A glutamate partway along a helix sits at the center of this site, where loops from both chains of an antibody Fv meet. It belongs to the target, a DUF1040 family protein from Herbaspirillum sp. SJZ107. Every structure and binding effect described here is computed, and none is measured.

Target sequence: MPTMRDPARIDEVLKLLREVWTLEPDLRLGQLIYNAARISEPGLSDVFSIEDSSLYKGLARYLEQIQVDRSLKPTNE

Starting Fv: VH: EVKLLESGGGLVKPGGSLKLSCTASGIILKDHGISWVRQIPEKRLEWVASILKYGVIDYPDSVAGRFTISRDNVRNILYLQMSSLRSEDTALYYCARLPDYKYWGQGTLVTVSS VL: DIVMTQAAFSNPVTLGTSASISCRSTKSLLDYSGIQRLYWYLQKPGQSPQLLIYQASNLLSGVPNRFSSSGSGTDFTLRISRVEAEDVGVYYCAQVLAVLITFGGGTKLEIK

Backbone model:
């Protein structure tokens, strides 16, 4: 029988992905995924091989960076 | 007015354990990443643990397997459980908000000495 | 792993003169979005660190404009144009490329 991955991860990954993408709506999905993958694995050249746990970590770090970048910029006209 | 206050430091023998707390007001810990950072007096600052909004946890190799970061989202308290303590763990321990590290507590001193 | 390098001391300065503090990283701090993830902190005697400059060149609100920072990639410089007594302390550079922070060893600024 093939190896099974925990299906409960799907909701967790998609919830975080949606949150990050909602803050960066002008990025294509593939671009956003590639950026997240490189945050957790900076030398990455092959997104195909990244494990979901590593991508999740990258997405979580990505979210923290976006939120800080927004909080440091003053709101000016 | 974000306020962070560390507590739980003290004197402990090598091989011992200690649990630090960081109480927070003006910030909801479940919504923000937060770290423990330590400093040997007048020496280098060293990051030792972080926990992000969605529960992603990281440690450096120097403390991995010995330290455990956690938080109580109901009480709004961050913890650092330290075990197998060594003399090189002697430091002032701060909590600080990620990722800009703009908000710091005053620190709590841990002394590991025979 | 990224190593942040600073000299342990700047030359002691006379009040009102300029000071410069250098910082070097072993890897480029330019991230995927073109942001230099280099931060500067001041730790005054007996205090916790305070953020001065974020993203290599941006002054945090409330920090005097006599502080500035320049550089890119691996080499960065903090400059204080008219040193005041309140500027005494240890200046740390830090990288925050992947949210996890690595500090330099700190550079102590002293008044003659």
């Amino acid at each position: 029988m093939p190896t099974m991955r925990d299906p409960a991860r799907i909701d967790e990954v998609l919830k975080l992905l949606r949150e990050v993408w909602t803050l960066e709506p002008d990025l294509r999905l593939g671009q956003l995924i590639y950026n997240a993958a490189r945050i957790s694995e900076p030398g990455l050249s092959d997104v195909f091989s990244i494990e979901d746990s590593s991508l999740y970590k990258g997405l979580a770090r990505y979210l923290e960076q976006i939120q800080v970048d927004r909080s440091l910029k003053p709101t000016n006209e | 007015e974000v306020k962070l206050l560390e507590s739980g430091g003290g004197l402990v023998k090598p091989g011992g354990s200690l649990k630090l707390s960081c109480t927070a007001s003006g910030i909801i810990l479940k919504d923000h990443g937060i770290s423990w950072v330590r400093q040997i007096p007048e020496k280098r600052l060293e990051w030792v643990a972080s926990i992000l909004k969605y529960g992603v946890i990281d440690y450096p190799d120097s403390v991995a397997g010995r330290f455990t970061i956690s938080r109580d989202n109901v009480r709004n308290i961050l913890y650092l459980q330290m075990s197998s303590l060594r003399s090189e763990d002697t430091a002032l321990y701060y909590c600080a908000r990620l990722p800009d590290y703009k908000y710091w507590g005053q620190g709590t001193l841990v002394t590991v000495s025979s | 792993d990224i190593v942040m390098t600073q000299a342990a001391f700047s030359n002691p300065v006379t009040l009102g003169t300029s000071a410069s503090i250098s910082c070097r990283s072993t890897k480029s701090l330019l991230d995927y979005s073109g942001i230099q993830r280099l931060y500067w902190y001041l730790q005054k005697p007996g205090q916790s660190p305070q953020l001065l400059i974020y993203q290599a060149s941006n002054l945090l609100s409330g920090v005097p404009n006599r502080f500035s920072s320049s550089g890119s990639g691996t080499d960065f410089t903090l400059r204080i144009s008219r040193v005041e007594a309140e500027d005494v302390g240890v200046y740390y550079c830090a990288q925050v490329l992947a949210v996890l922070i690595t500090f330099g060893g700190g550079t102590k600024l002293e008044i003659k």

Numbering runs sequentially along each chain and follows no antibody scheme. Binder residues carry VH or VL, and residues without a chain name are the target's. The central glutamate is E64. In the starting design, our current lead, VH also reaches E19, K57 and R61, while VL covers N35, I39 and the stretch from Q65 to L72.

What happens with VH G33S + VL Y32R? Predicted binding is much weaker. In the current lead, the VH G33 backbone hydrogen-bonds to E64, while VL Y32 lies against N35, I39 and Y62 and hydrogen-bonds to Q65. The variant cannot be placed reliably on the target, so its contacts cannot tell us which swap is responsible.

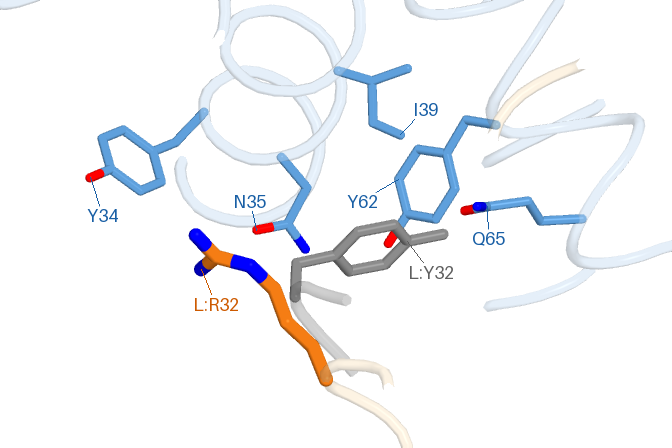
VL Y32R is shown near N35, I39, Y62 and Q65, with the old side chain gray, the new one orange and target residues blue. Each close-up shows one of several predicted models, with close polar atoms joined by dashes; the description keeps to bonds found in a majority of the models.

How does VH Y54E + VH D58N fare? It is strongly disfavored by the calculation. VH Y54 touches K15, L16, Y56 and L63 and hydrogen-bonds to E19. Glutamate keeps only the L16 contact and brings negative charge close to E19 and E64, which probably repel it. Meanwhile, neutral VH N58 gives up salt bridges to K57 and R61, and VH K53 loses its bridge to E19.

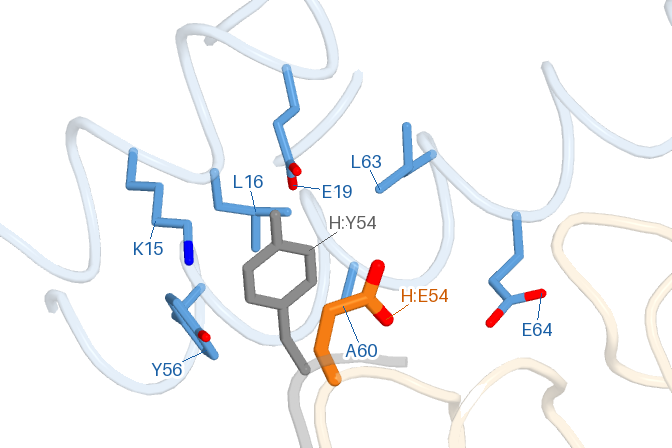
VH Y54E is shown among K15, L16, E19, L63 and E64.

What about VH K53R + VL V99Y? This variant is predicted to bind worse. Arginine preserves the lysine's bonds to E19 and E64 and adds contact with L63. VL V99 nestles against R61, E64 and Q65, whereas tyrosine meets only R61. The ring may fit poorly there, though neither swap is tested alone.

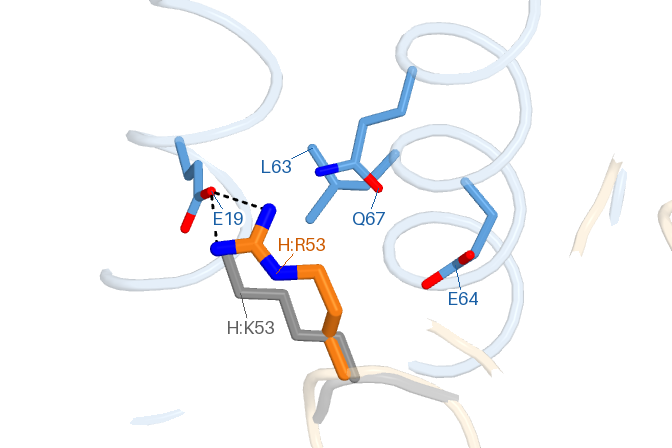
VH K53R appears beside E19, L63, E64 and Q67.

Suppose the swaps are VH D58K + VL L100D? They are computed to be highly unfavorable. VH D58 pairs with both K57 and R61, and lysine replaces those bridges with a positive charge next to K57, a likely source of repulsion. VL L100 only grazes R61, and aspartate in its place finds no lasting partner.

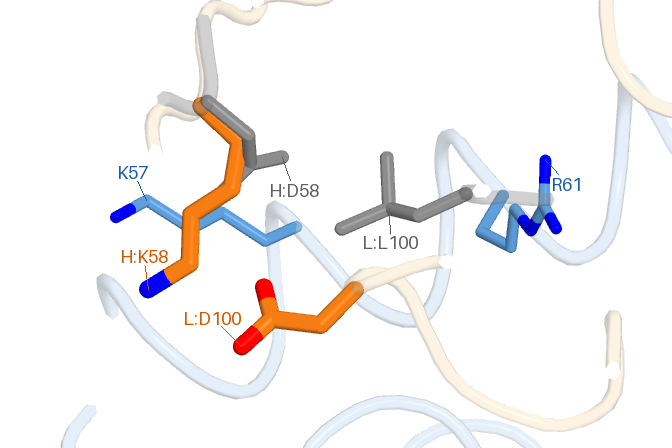
VH D58K and VL L100D are drawn with K57 and R61.

What comes of VL Y32R + VL L97N? The variant is predicted to bind far worse. The current lead has the VL Y32 ring against the target and a backbone hydrogen bond from VL L97 to Q65, but the variant yields no trustworthy arrangement to compare. Both variants with VL R32 behave this way, which casts suspicion on the arginine without isolating it.

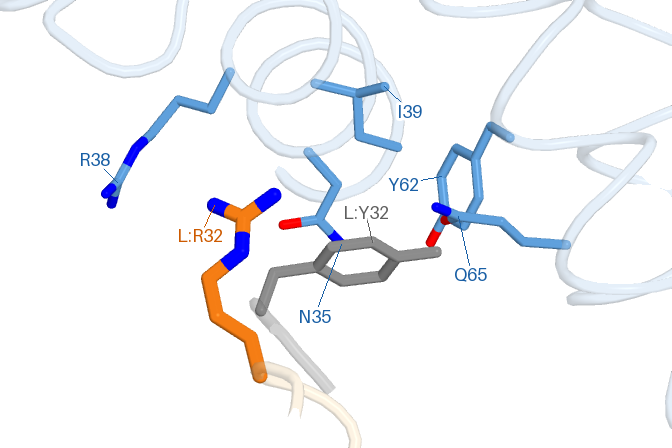
VL Y32R is seen with N35, R38, I39, Y62 and Q65.

Where does VH K53A + VH Y54R leave us? Predicted binding is about the same, and the current lead stays. Alanine keeps the backbone bond to E64 but cannot form the salt bridge to E19. VH R54 takes over that bridge, though it lacks the tyrosine's broad packing. Apparently E19 can be served from either position.

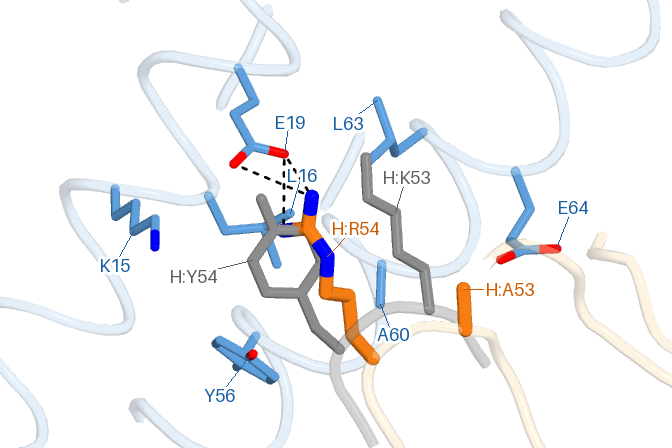
VH Y54R and VH K53A are shown near K15, L16, E19 and E64.

What does VL R37A + VL A98E do? It makes predicted binding much weaker. Alanine removes the salt bridge from VL R37 to D69 and supplies nothing in return. VL A98 skims I39, R61 and Q65, and glutamate likewise only skims P42 and R61, so the lost charge pair seems to go uncompensated.

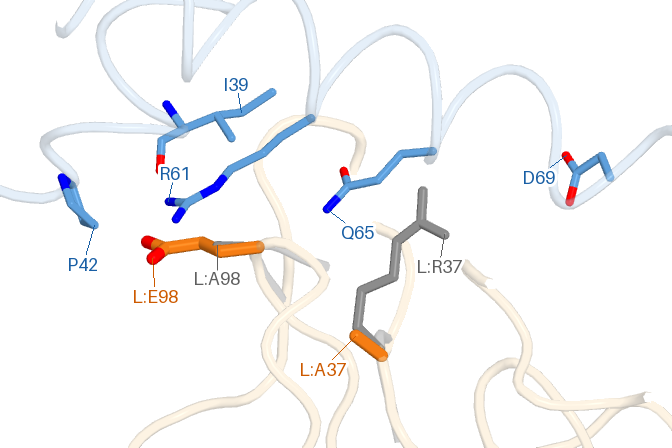
VL A98E and VL R37A appear with I39, P42, R61, Q65 and D69.

How about two aromatics, VH K53Y + VH D58W? The calculation strongly disfavors them. Tyrosine rests against E64, and tryptophan spreads over S40, K57 and R61. However, the salt bridges to E19, K57 and R61 disappear, as do the backbone bonds from VH positions 33 and 53 to E64. Covering these charged residues seems a poor substitute for pairing with them.

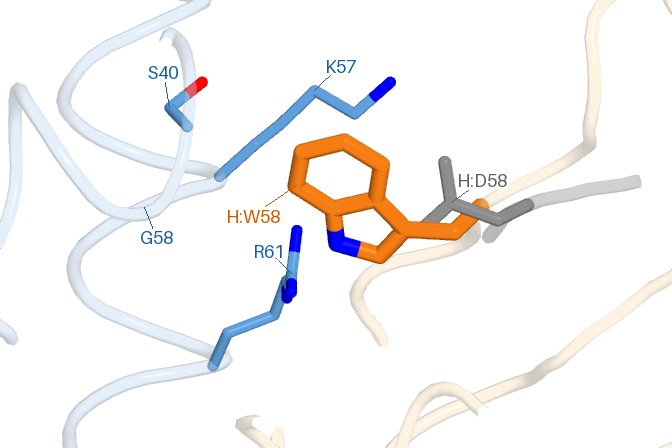
VH D58W is drawn beside S40, K57, G58 and R61.

What follows from VH L52M + VL R37L? The pair is computed to be very unfavorable. Methionine touches A60, R61 and E64, just as VH L52 does. VL L37, however, loses the bridge to D69 and scarcely reaches Q65. That is the likelier cause, since a hydrocarbon side chain cannot balance a carboxylate's charge.

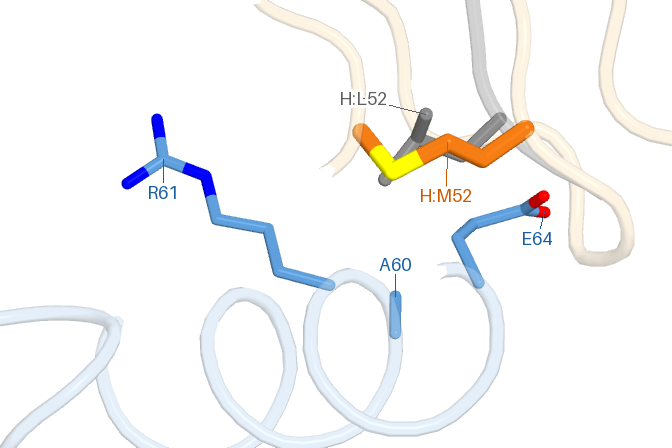
VH L52M is shown with A60, R61 and E64.

And VH L52K + VL Y54G? This variant is predicted to bind much worse. Lysine gains a salt bridge to E64 but loses contact with A60 and R61, and the VH G33 bond to E64 goes too. Glycine strips away a framework ring that leans on L72 and hydrogen-bonds to its backbone. One new charge pair apparently cannot repay these losses.

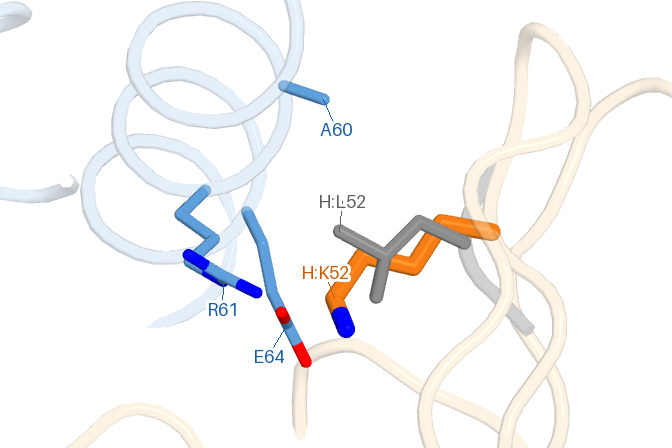
VH L52K is seen next to A60, R61 and E64.

What is the effect of VH P99L + VL Y32F? Predicted binding is stronger, and the variant becomes the current lead. Leucine keeps the proline's contacts with E64 and V68. Phenylalanine gives up the hydrogen bond to Q65 but still meets N35, I39 and Y62, and adds R38. VL R37 now bonds to Q65, perhaps making the hydroxyl dispensable, while VL Y39 reaches L72 and VL L100 settles against R61.

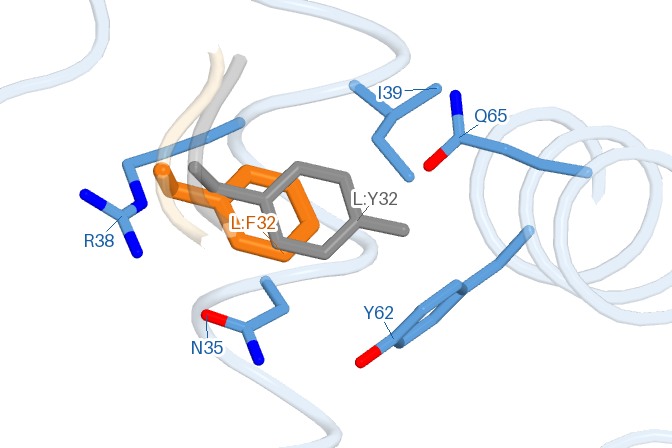
VL Y32F appears among N35, R38, I39, Y62 and Q65.

How does VH H32R + VL S33F compare with that? It is favored by the calculation, and both swaps join the current lead. Where histidine only brushes E64, arginine forms a salt bridge and lies along Q67. VL S33 has no stable contact, whereas phenylalanine covers N35, I39 and Y62, taking over Y62 from VL F32. Either gain could explain the result, despite the loss of the VL R37 hydrogen bond to Q65.

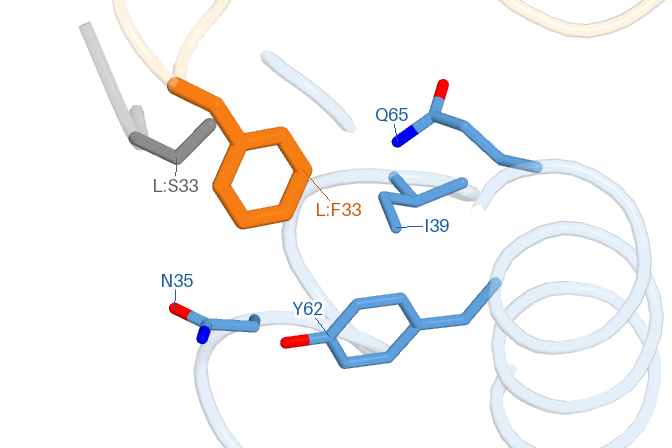
VL S33F is drawn with N35, I39, Y62 and Q65.

What should we expect from VH L52Y + VH D100M? The variant is predicted to bind better and becomes the current lead. Tyrosine holds R61 and E64 but lets go of A60, and methionine touches S71 where aspartate touches V68 and L72. The VH I57 backbone also gains a hydrogen bond to K57. That may help, as may removing an acid near the stretch bearing D69, but the contacts give no clear explanation.

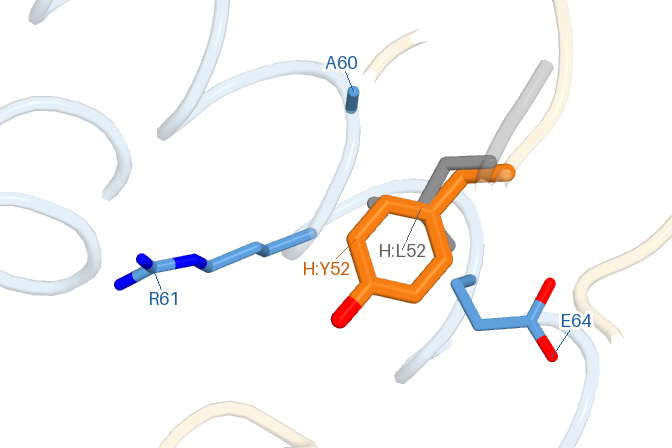
VH L52Y is shown beside A60, R61 and E64.

What if the swaps are VH Y54L + VH L99W? Predicted binding is weaker. Leucine retains the tyrosine's contacts with K15 and L16 but cannot hydrogen-bond to E19. Tryptophan stays on V68 and bonds to E64, while VH R32 loses its salt bridge to that residue. The two lost polar interactions plausibly outweigh the new one.

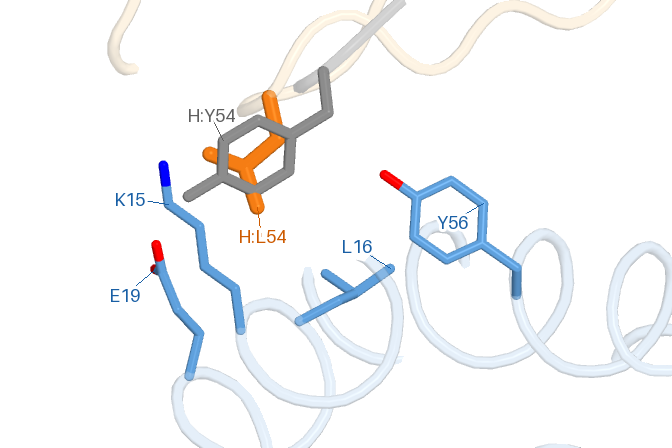
VH Y54L appears with K15, L16, E19 and Y56.

How does VH Y54S + VL R37T turn out? It is computed to be strongly unfavorable. Serine gives up the tyrosine's hold on K15, L16 and E19, and threonine loses both Q65 and the bridge to D69. The Fv shifts, making a few new contacts but pulling VH R32 off E64 and Q67. Shortening two separate anchors may be what lets it move.

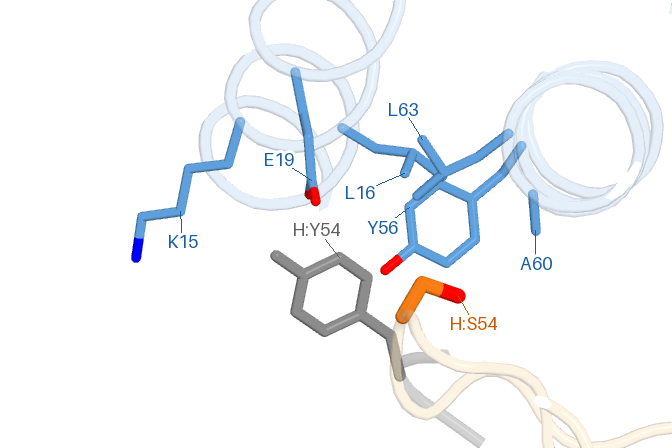
VH Y54S is seen among K15, L16, E19, A60 and L63.

What does the calculation make of VH R32K + VL F32H? It finds little difference, so the current lead is kept. Lysine hardly reaches E64, but VH R97 supplies a replacement salt bridge. Histidine meets N35, R38 and I39 as phenylalanine does, and adds a hydrogen bond to the N35 backbone. Both roles seem to remain filled.

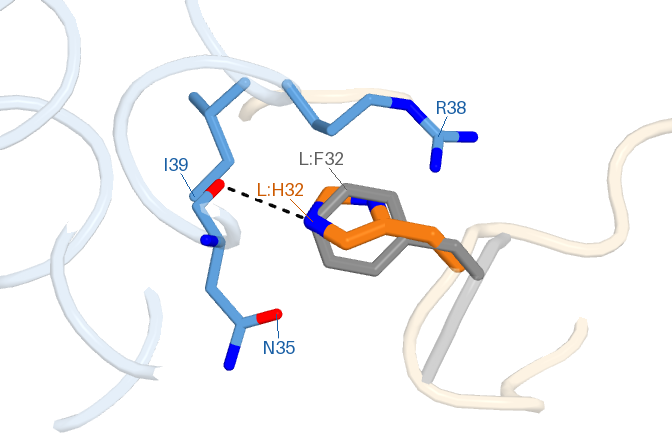
VL F32H is drawn next to N35, R38 and I39.

And what of VH V56T + VH I57L? Predicted binding is essentially unchanged, and neither swap is carried forward. Threonine, close to valine in shape, keeps K57 and A60 while losing Y56. VH position 57 bonds to the target's K57 through its backbone, which leucine offers just as isoleucine does.

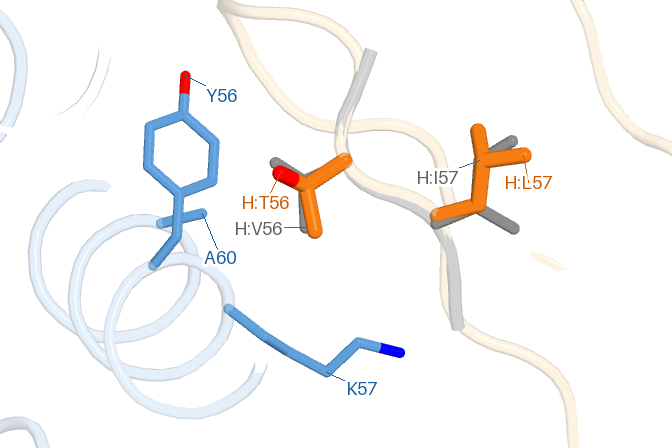
VH V56T and VH I57L are shown with Y56, K57 and A60.

What happens with VL F32W + VL Y54W? The variant is predicted to bind about as well as the current lead, which stays. VL W32 trades I39 for Y34 and hydrogen-bonds to N35. VL W54 loses the bond to the L72 backbone but lies across D69, L72 and K73. The exchanges appear to balance.

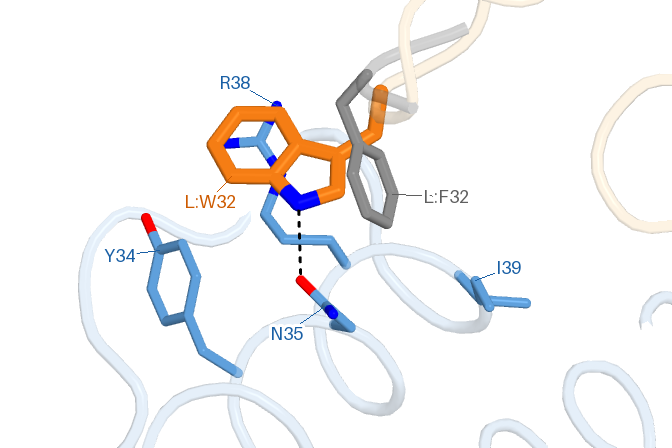
VL F32W appears beside Y34, N35, R38 and I39.

The best design overall therefore carries VH H32R + VH L52Y + VH P99L + VH D100M + VL Y32F + VL S33F, and it is predicted to bind far better than the start.

Final Fv: VH: EVKLLESGGGLVKPGGSLKLSCTASGIILKDRGISWVRQIPEKRLEWVASIYKYGVIDYPDSVAGRFTISRDNVRNILYLQMSSLRSEDTALYYCARLLMYKYWGQGTLVTVSS VL: DIVMTQAAFSNPVTLGTSASISCRSTKSLLDFFGIQRLYWYLQKPGQSPQLLIYQASNLLSGVPNRFSSSGSGTDFTLRISRVEAEDVGVYYCAQVLAVLITFGGGTKLEIK

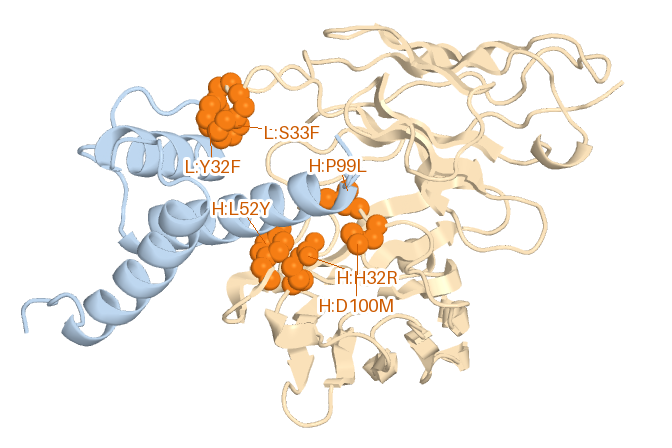
The final complex is shown with the target pale blue, the binder pale orange and side chains that differ from the start as orange spheres.

So what does this target want from a binder? Because the swaps come in pairs, each positional preference is an inference. The predictions favor matched charges: an acid at VH 58 for K57 and R61, arginine at VL 37 for D69, and a basic partner for E64, such as VH R32, alongside the backbone bond from VH G33. They also favor a partner for E19, supplied by VH K53 and VH Y54, or about equally by VH R54 with VH A53.

Around those charges, the calculation favors aromatic rings at VL 32 and VL 33 over N35 and I39, with some freedom in the choice of ring at VL 32, and another ring at VL 54 against L72. It also favors the combination of tyrosine at VH 52, leucine at VH 99 and methionine at VH 100 along the central helix, with compact side chains at VH 56 and VL 99.

The predictions argue against arginine at VL 32, lysine at VH 52, glycine at VL 54, an acidic or small residue at VH 54, and giving up the charges of VH D58 or VL R37, even for a side chain that covers more surface.